# Interface mutations in a minibinder against a MalT-like TPR protein

## The starting design

The starting design was a helical minibinder of 75 residues, modelled against a MalT-like TPR region domain-containing protein from Microbacteriaceae. All structures and binding outcomes described here were computed, not measured.

Target sequence: MTSNSLHDTPDLRTAQARLDELGTARSTAAVAERADLLRVLGRLDEALATAEESYRLAFFTGDREDVTAARLRRARVLQDKGSLDRALNEVKACSLAAHTEAWGELEASALYQLASVLVDLRRLEEARSTISELVKLRASQGAPPEQLTALDEALETIMRRMLTEPT

Starting binder sequence: MSPSERERRRRRAELYRQAERQALELGKRARDTRRRGGAPEEIAAHLERARQLLALLPPERFERSMREVLAEARR

Binder helix 1 lay along the target's C-terminal helix. Its Arg8 touched target Thr149, while Arg11 and Arg12 formed salt bridges with target Glu156 and Asp152, respectively. Binder Leu15, Tyr16, Gln18 and Gln22 covered the surface around target Met159 and Leu163. From helix 2, Arg49 reached the end of the target chain, and Leu56 rested among target Arg128, Met159, Met162 and Leu163.

Each mutant was made from the best design so far, called the parent, and compared with it. All mutations were in the binder, and residues numbered above 100 belong to the target.

## Helix 1 and the surface outside the interface

R8Y put an aromatic ring in place of the helix 1 arginine that touched target Thr149. The mutant ranked worse. It could not be placed reliably on the target, so no contacts were available to explain the loss.

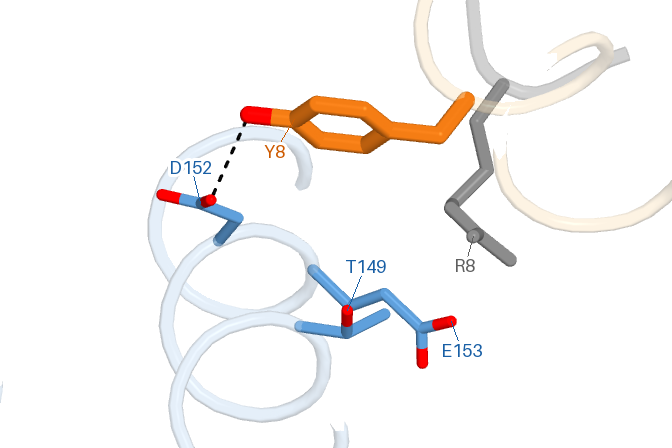
R8Y is shown near target Thr149, Asp152 and Glu153, with the old side chain gray, the new one orange and target residues blue. Throughout, dashed lines are the polar contacts of just the one model drawn; the description keeps to bonds found in a majority of the models.

A44R lengthened a helix 2 alanine that had no consistent contact with the target. Predicted affinity was essentially unchanged, and the parent was retained. The arginine found no lasting partner either, as expected for a position outside the interface.

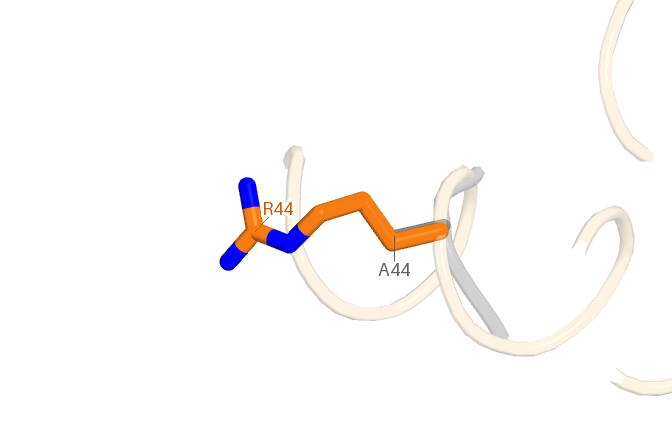
A44R is shown with no target residue near enough to draw.

R12K+Q22F altered two helix 1 residues. Arg12 had paired with target Asp152 and touched Met159, while Gln22 had lain against Leu163 and hydrogen-bonded to its backbone. The calculation strongly disfavored the pair and gave no dependable binding geometry. A phenylalanine side chain cannot supply that hydrogen bond, which may have mattered, although the two mutations were not separated.

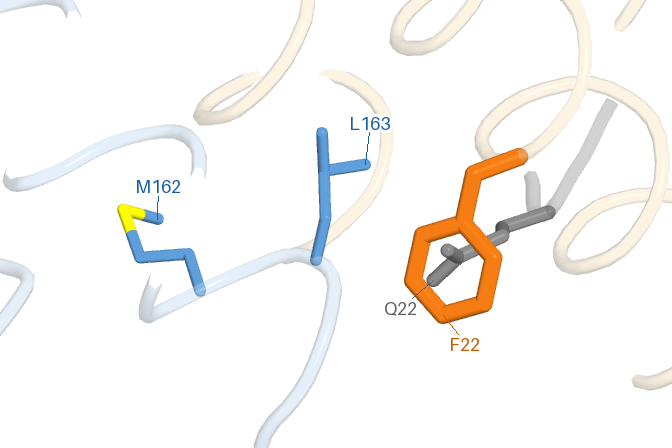
Q22F is shown beside target Met162 and Leu163.

## Helix 2 and the surface around target Arg128 and Met162

L56F enlarged the helix 2 leucine that contacted target Arg128, Met159, Met162 and Leu163. This mutant ranked far better and became the parent. The ring kept the first three partners, left Leu163 and reached Leu155 and Ile158, probably filling a hydrophobic recess more completely.

Nearby, binder Gln52, Leu53 and Ala55 gained contacts with target Glu125, Met162 and Arg128, respectively, suggesting that helix 2 sat closer. Packing was lost between Arg11 and Glu156, Arg12 and Met159, and Arg49 and Thr167.

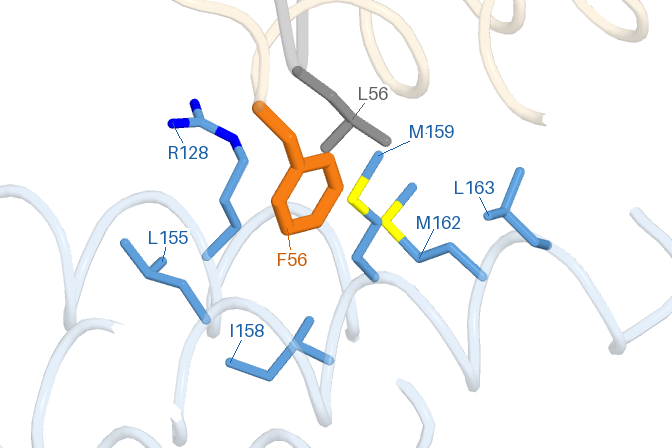
L56F is shown among target Arg128, Leu155, Ile158, Met159, Met162 and Leu163.

Q18R+R49L replaced a glutamine resting on target Leu163 and an arginine hydrogen-bonded to the backbone of Met162. Predicted affinity was much lower. No trustworthy complex emerged, leaving it unclear how much was due to adding a charge at position 18 and how much to removing one at 49.

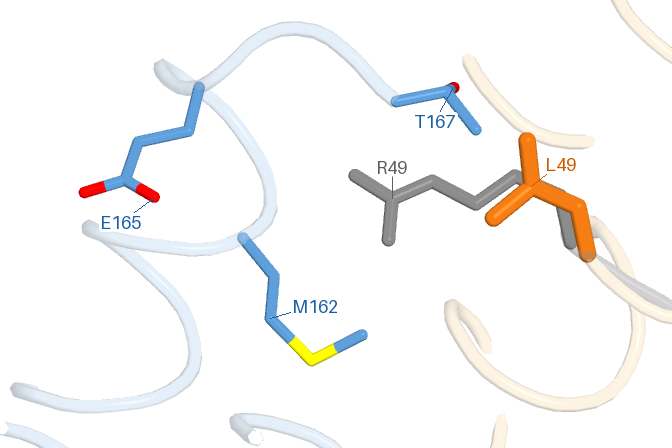
R49L, overlaid on the parent's pose, is shown with target Met162, Glu165 and Thr167.

A55R introduced a long, basic side chain where alanine had touched target Arg128. It was disfavored by the calculation. Arg55 still lay against Arg128 but brought two positive charges together. Repulsion may have contributed, as may extra bulk at a point of close approach.

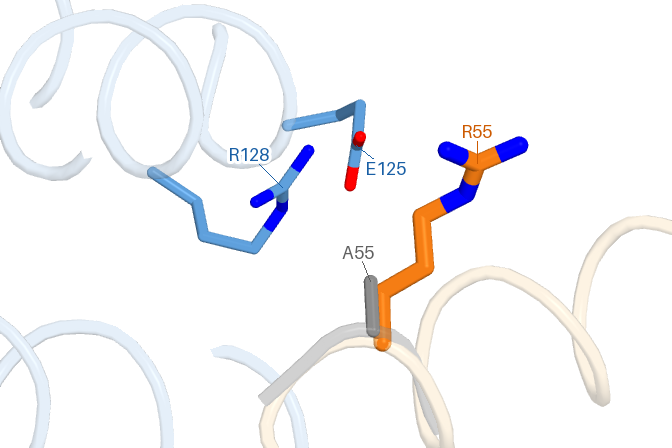
A55R is shown with target Glu125 and Arg128.

F56H exchanged one ring for another at the position contacting target Arg128, Leu155, Ile158, Met159 and Met162. The mutant ranked far worse. Histidine retained only Leu155. Binder Leu15 and Tyr16 also lost Met159, and Ala55 lost Arg128, although Leu53 gained Leu163. A smaller, more polar ring apparently could not hold this largely nonpolar surface.

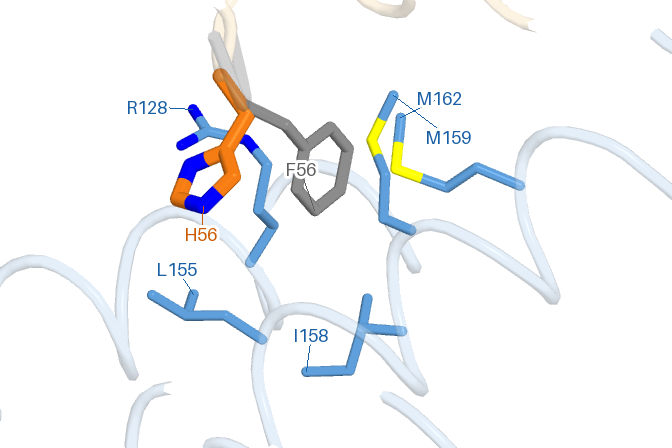
F56H is shown among target Arg128, Leu155, Ile158, Met159 and Met162.

A55Q placed a neutral amide on the residue adjoining target Arg128. Predicted affinity was lower. Glutamine preserved that contact, and packing even appeared between Leu15 and Leu163 and between Arg49 and Thr167, so the contacts did not explain the result. Taken with A55R, it suggested that size mattered here as well as charge.

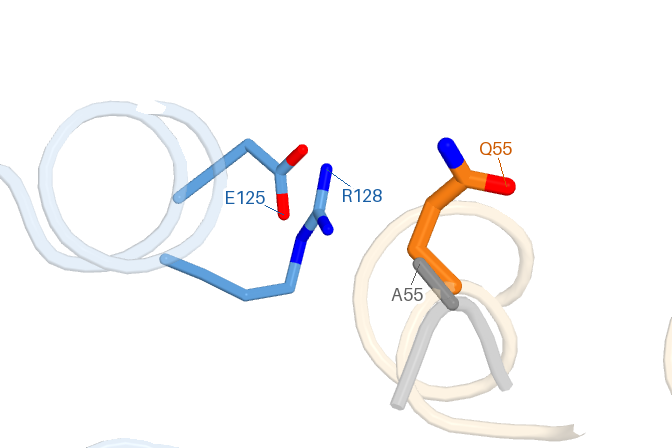
A55Q is shown next to target Glu125 and Arg128.

R49F+R51Y made two helix 2 arginines aromatic. Arg49 had bonded to the backbone of target Met162, whereas Arg51 had only grazed Glu125. The combination was strongly disfavored, and its position on the target was uncertain. Removing two positive charges near target Glu125 and Glu165 was a plausible cause, but neither mutation could be singled out.

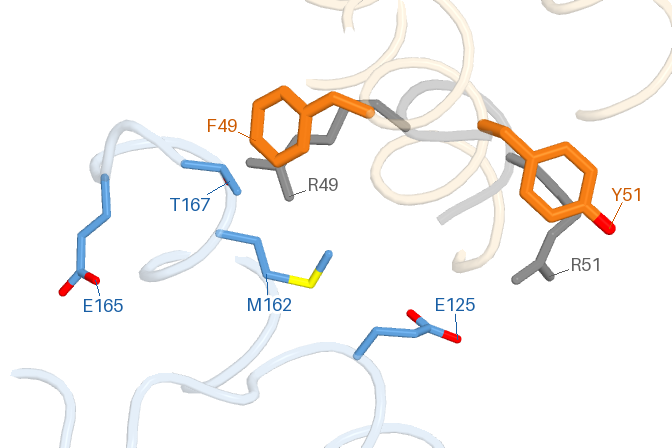
R49F+R51Y is shown with target Glu125, Met162, Glu165 and Thr167.

In Q52R+A55G, the glutamine against target Glu125 became basic, and the alanine against Arg128 lost its methyl group. The mutant ranked worse, even though Arg52 formed a salt bridge with Glu125. Gly55 scarcely reached Arg128. Binder Arg11, Arg12 and Leu15 gained packing, but Tyr16 lost Met159, Leu53 lost Met162 and Phe56 lost Ile158. Looser hydrophobic packing, perhaps with glycine's poor helix propensity, may have outweighed the new charge pair.

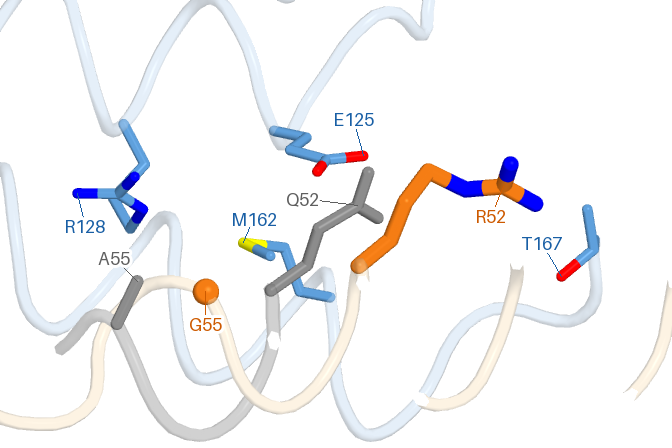
Q52R+A55G is shown with target Glu125, Arg128, Met162 and Thr167.

R49L, now made alone, replaced the arginine that bonded to the backbone of target Met162. The calculation disfavored it. Leucine rested on Thr167 without the hydrogen bond, and binder Arg12 gained contact with Glu156. The target's acidic chain end probably suited a positively charged neighbor better than a hydrocarbon.

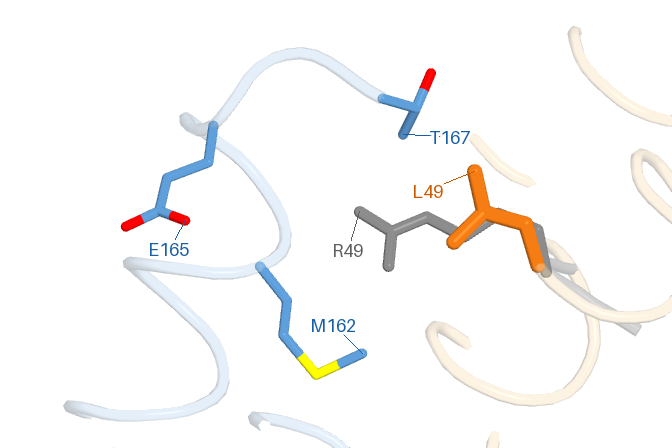
R49L is shown beside target Met162, Glu165 and Thr167.

## The hydrophobic patch and target Asp152

R12K+F56L changed an arginine that only brushed target Asp152 and Glu156, and restored leucine at the site lined by Arg128, Leu155, Ile158, Met159 and Met162. Predicted affinity was far lower. Lys12 formed a salt bridge with Asp152, Arg8 formed one with Glu153, and Leu53 reached Leu163. However, Leu56 held only Arg128 and Met159, and Ala55 lost Arg128. Given the earlier effect of L56F alone, removal of the ring was the likely cause.

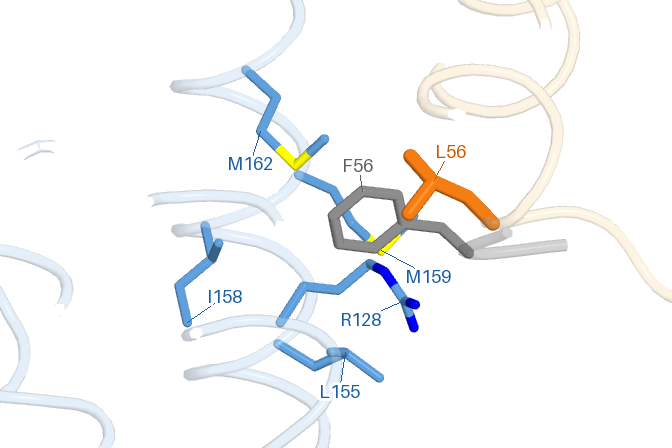
F56L is shown among target Arg128, Leu155, Ile158, Met159 and Met162.

L53F enlarged the helix 2 leucine lying against target Met162. It ranked about level with the parent and was not carried forward. Phe53 touched both Met162 and Leu163, but binder Gln22 lost its packing and hydrogen bond with Leu163, and Arg51 came near the like charge of Arg128. The gains and losses may have cancelled.

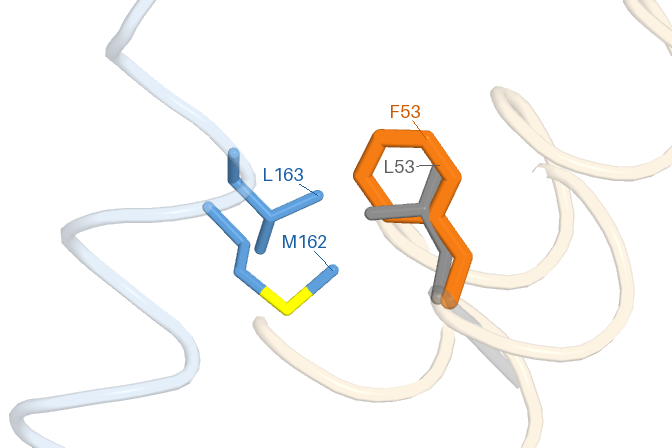
L53F is shown with target Met162 and Leu163.

R12K+A45K placed lysines at the arginine skimming target Asp152 and Glu156 and at a helix 2 alanine with no persistent target contact. The calculation favored this mutant, which became the parent and still carried Phe56. Lys12 formed a salt bridge with Asp152, Arg8 paired with Glu153, and Leu15 regained Leu163. Lys45 found no stable partner. The contacts suggested better charge pairing along helix 1, but Lys45 might have added longer-range attraction to the acidic target, so the credit belonged to the pair.

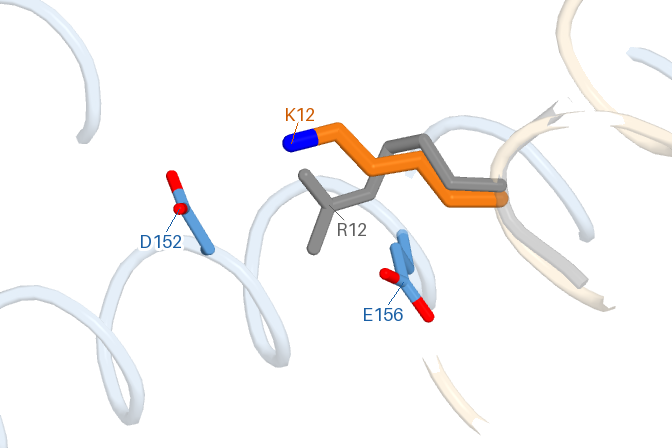
R12K is shown near target Asp152 and Glu156.

## The charged rim and adjoining residues

R11Y+A55E replaced an arginine that paired with target Glu156 near Arg160, along with the alanine against Arg128. The mutant ranked far worse. Tyr11 made only glancing contact with target Thr2, Glu156 and Arg160, and Glu55 touched Arg128 without forming a salt bridge. Binder Arg8 gained a bridge to Glu156 but lost packing with Glu153, and Arg51 lost the parent's bridge to Glu125. Disrupted charge pairing and crowding at position 55 could both have contributed.

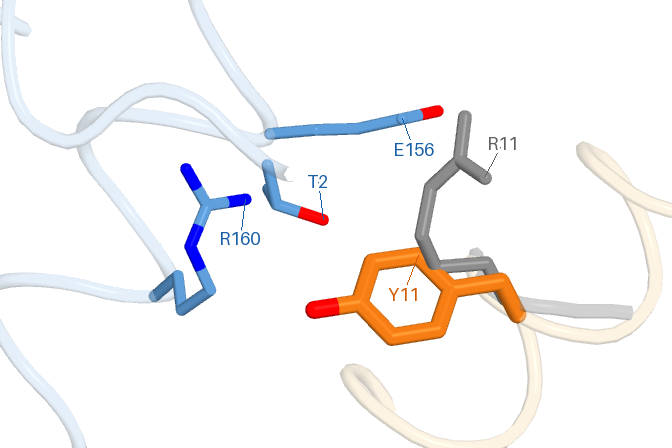
R11Y is shown with target Thr2, Glu156 and Arg160.

R8K+L15F changed the arginine paired with target Glu153 and the leucine seated among Glu156, Met159, Arg160 and Leu163. Predicted affinity fell sharply, and the modelling did not settle on a reliable arrangement. Phenylalanine may have been too bulky for the leucine's site, but an effect of Lys8 could not be excluded.

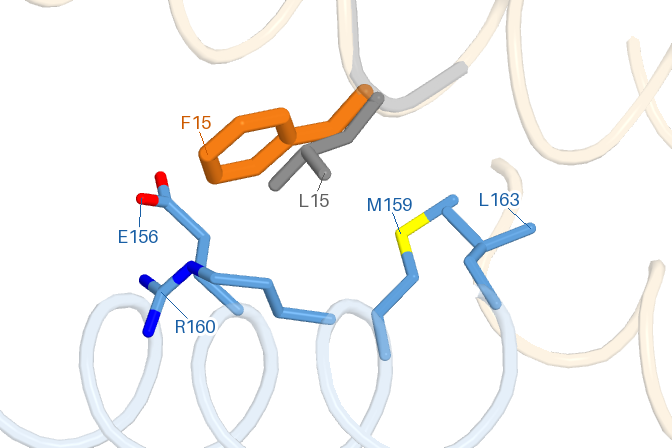
L15F, overlaid on the parent's pose, is shown with target Glu156, Met159, Arg160 and Leu163.

Q18R+Q52E gave charges to the positions touching target Leu163 and Glu125, respectively. The calculation strongly disfavored the mutant. Both new side chains kept those neighbors, but the salt bridges from Arg8 to Glu153 and from Arg51 to Glu125 disappeared. Repulsion between Glu52 and Glu125 was a reasonable explanation, although Arg18, present in an earlier disfavored pair, may also have been responsible.

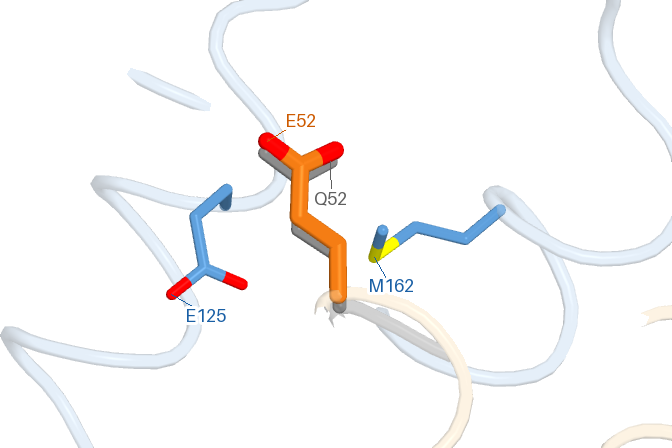
Q52E is shown beside target Glu125 and Met162.

R49K altered the arginine that, in this parent, touched target Thr167 and hydrogen-bonded to the backbones of Met162 and Glu165. The ranking hardly moved, and the parent was kept. Lysine retained only the Thr167 contact, while Arg8 lost Glu153 and Leu15 lost Leu163. These contacts did not explain the tolerance, but comparison with R49L suggested that positive charge mattered more than the particular hydrogen bonds.

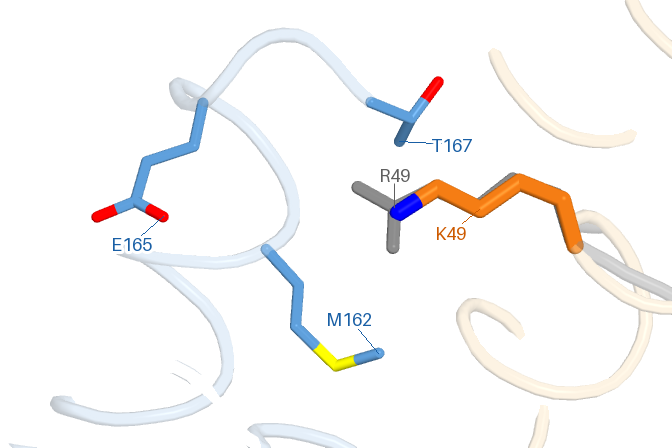
R49K is shown with target Met162, Glu165 and Thr167.

## The whole interface

The best design overall was R12K+A45K+L56F. It ranked far better than the starting design, and its interface was predicted with confidence.

Final binder sequence: MSPSERERRRRKAELYRQAERQALELGKRARDTRRRGGAPEEIAKHLERARQLLAFLPPERFERSMREVLAEARR

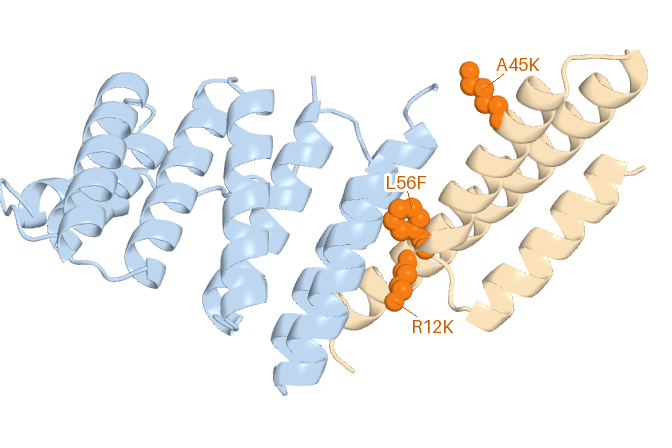
The final complex is shown with the target pale blue, the binder pale orange and side chains that differ from the start as orange spheres.

Most clearly, the predictions favored a large, nonpolar ring at binder position 56, set against target Leu155, Ile158, Met159, Met162 and Arg128. Phenylalanine ranked far above both leucine and histidine. Binder Leu15, Tyr16 and Leu53 extended this hydrophobic contact, bordered by Gln18 and Gln22 on target Leu163. Position 55 was best left as alanine, and a larger side chain at 53 brought no predicted benefit.

Around that center, the calculation favored basic residues facing the target's acids: Arg8 with Glu153, Arg11 with Glu156, Lys12 with Asp152 and Arg51 with Glu125, with arginine or lysine at 49 near the chain end. Lys12 was favored only alongside Lys45, and the evidence for positions 11 and 51 also came from double mutants.

The predictions argued against tyrosine at 8, leucine at 49 and long side chains at 55. With less certainty, because the mutations came in pairs, they also argued against aromatic residues at 11, 15, 22, 49 and 51, arginine at 18, glycine at 55 and an acid at 52 facing target Glu125.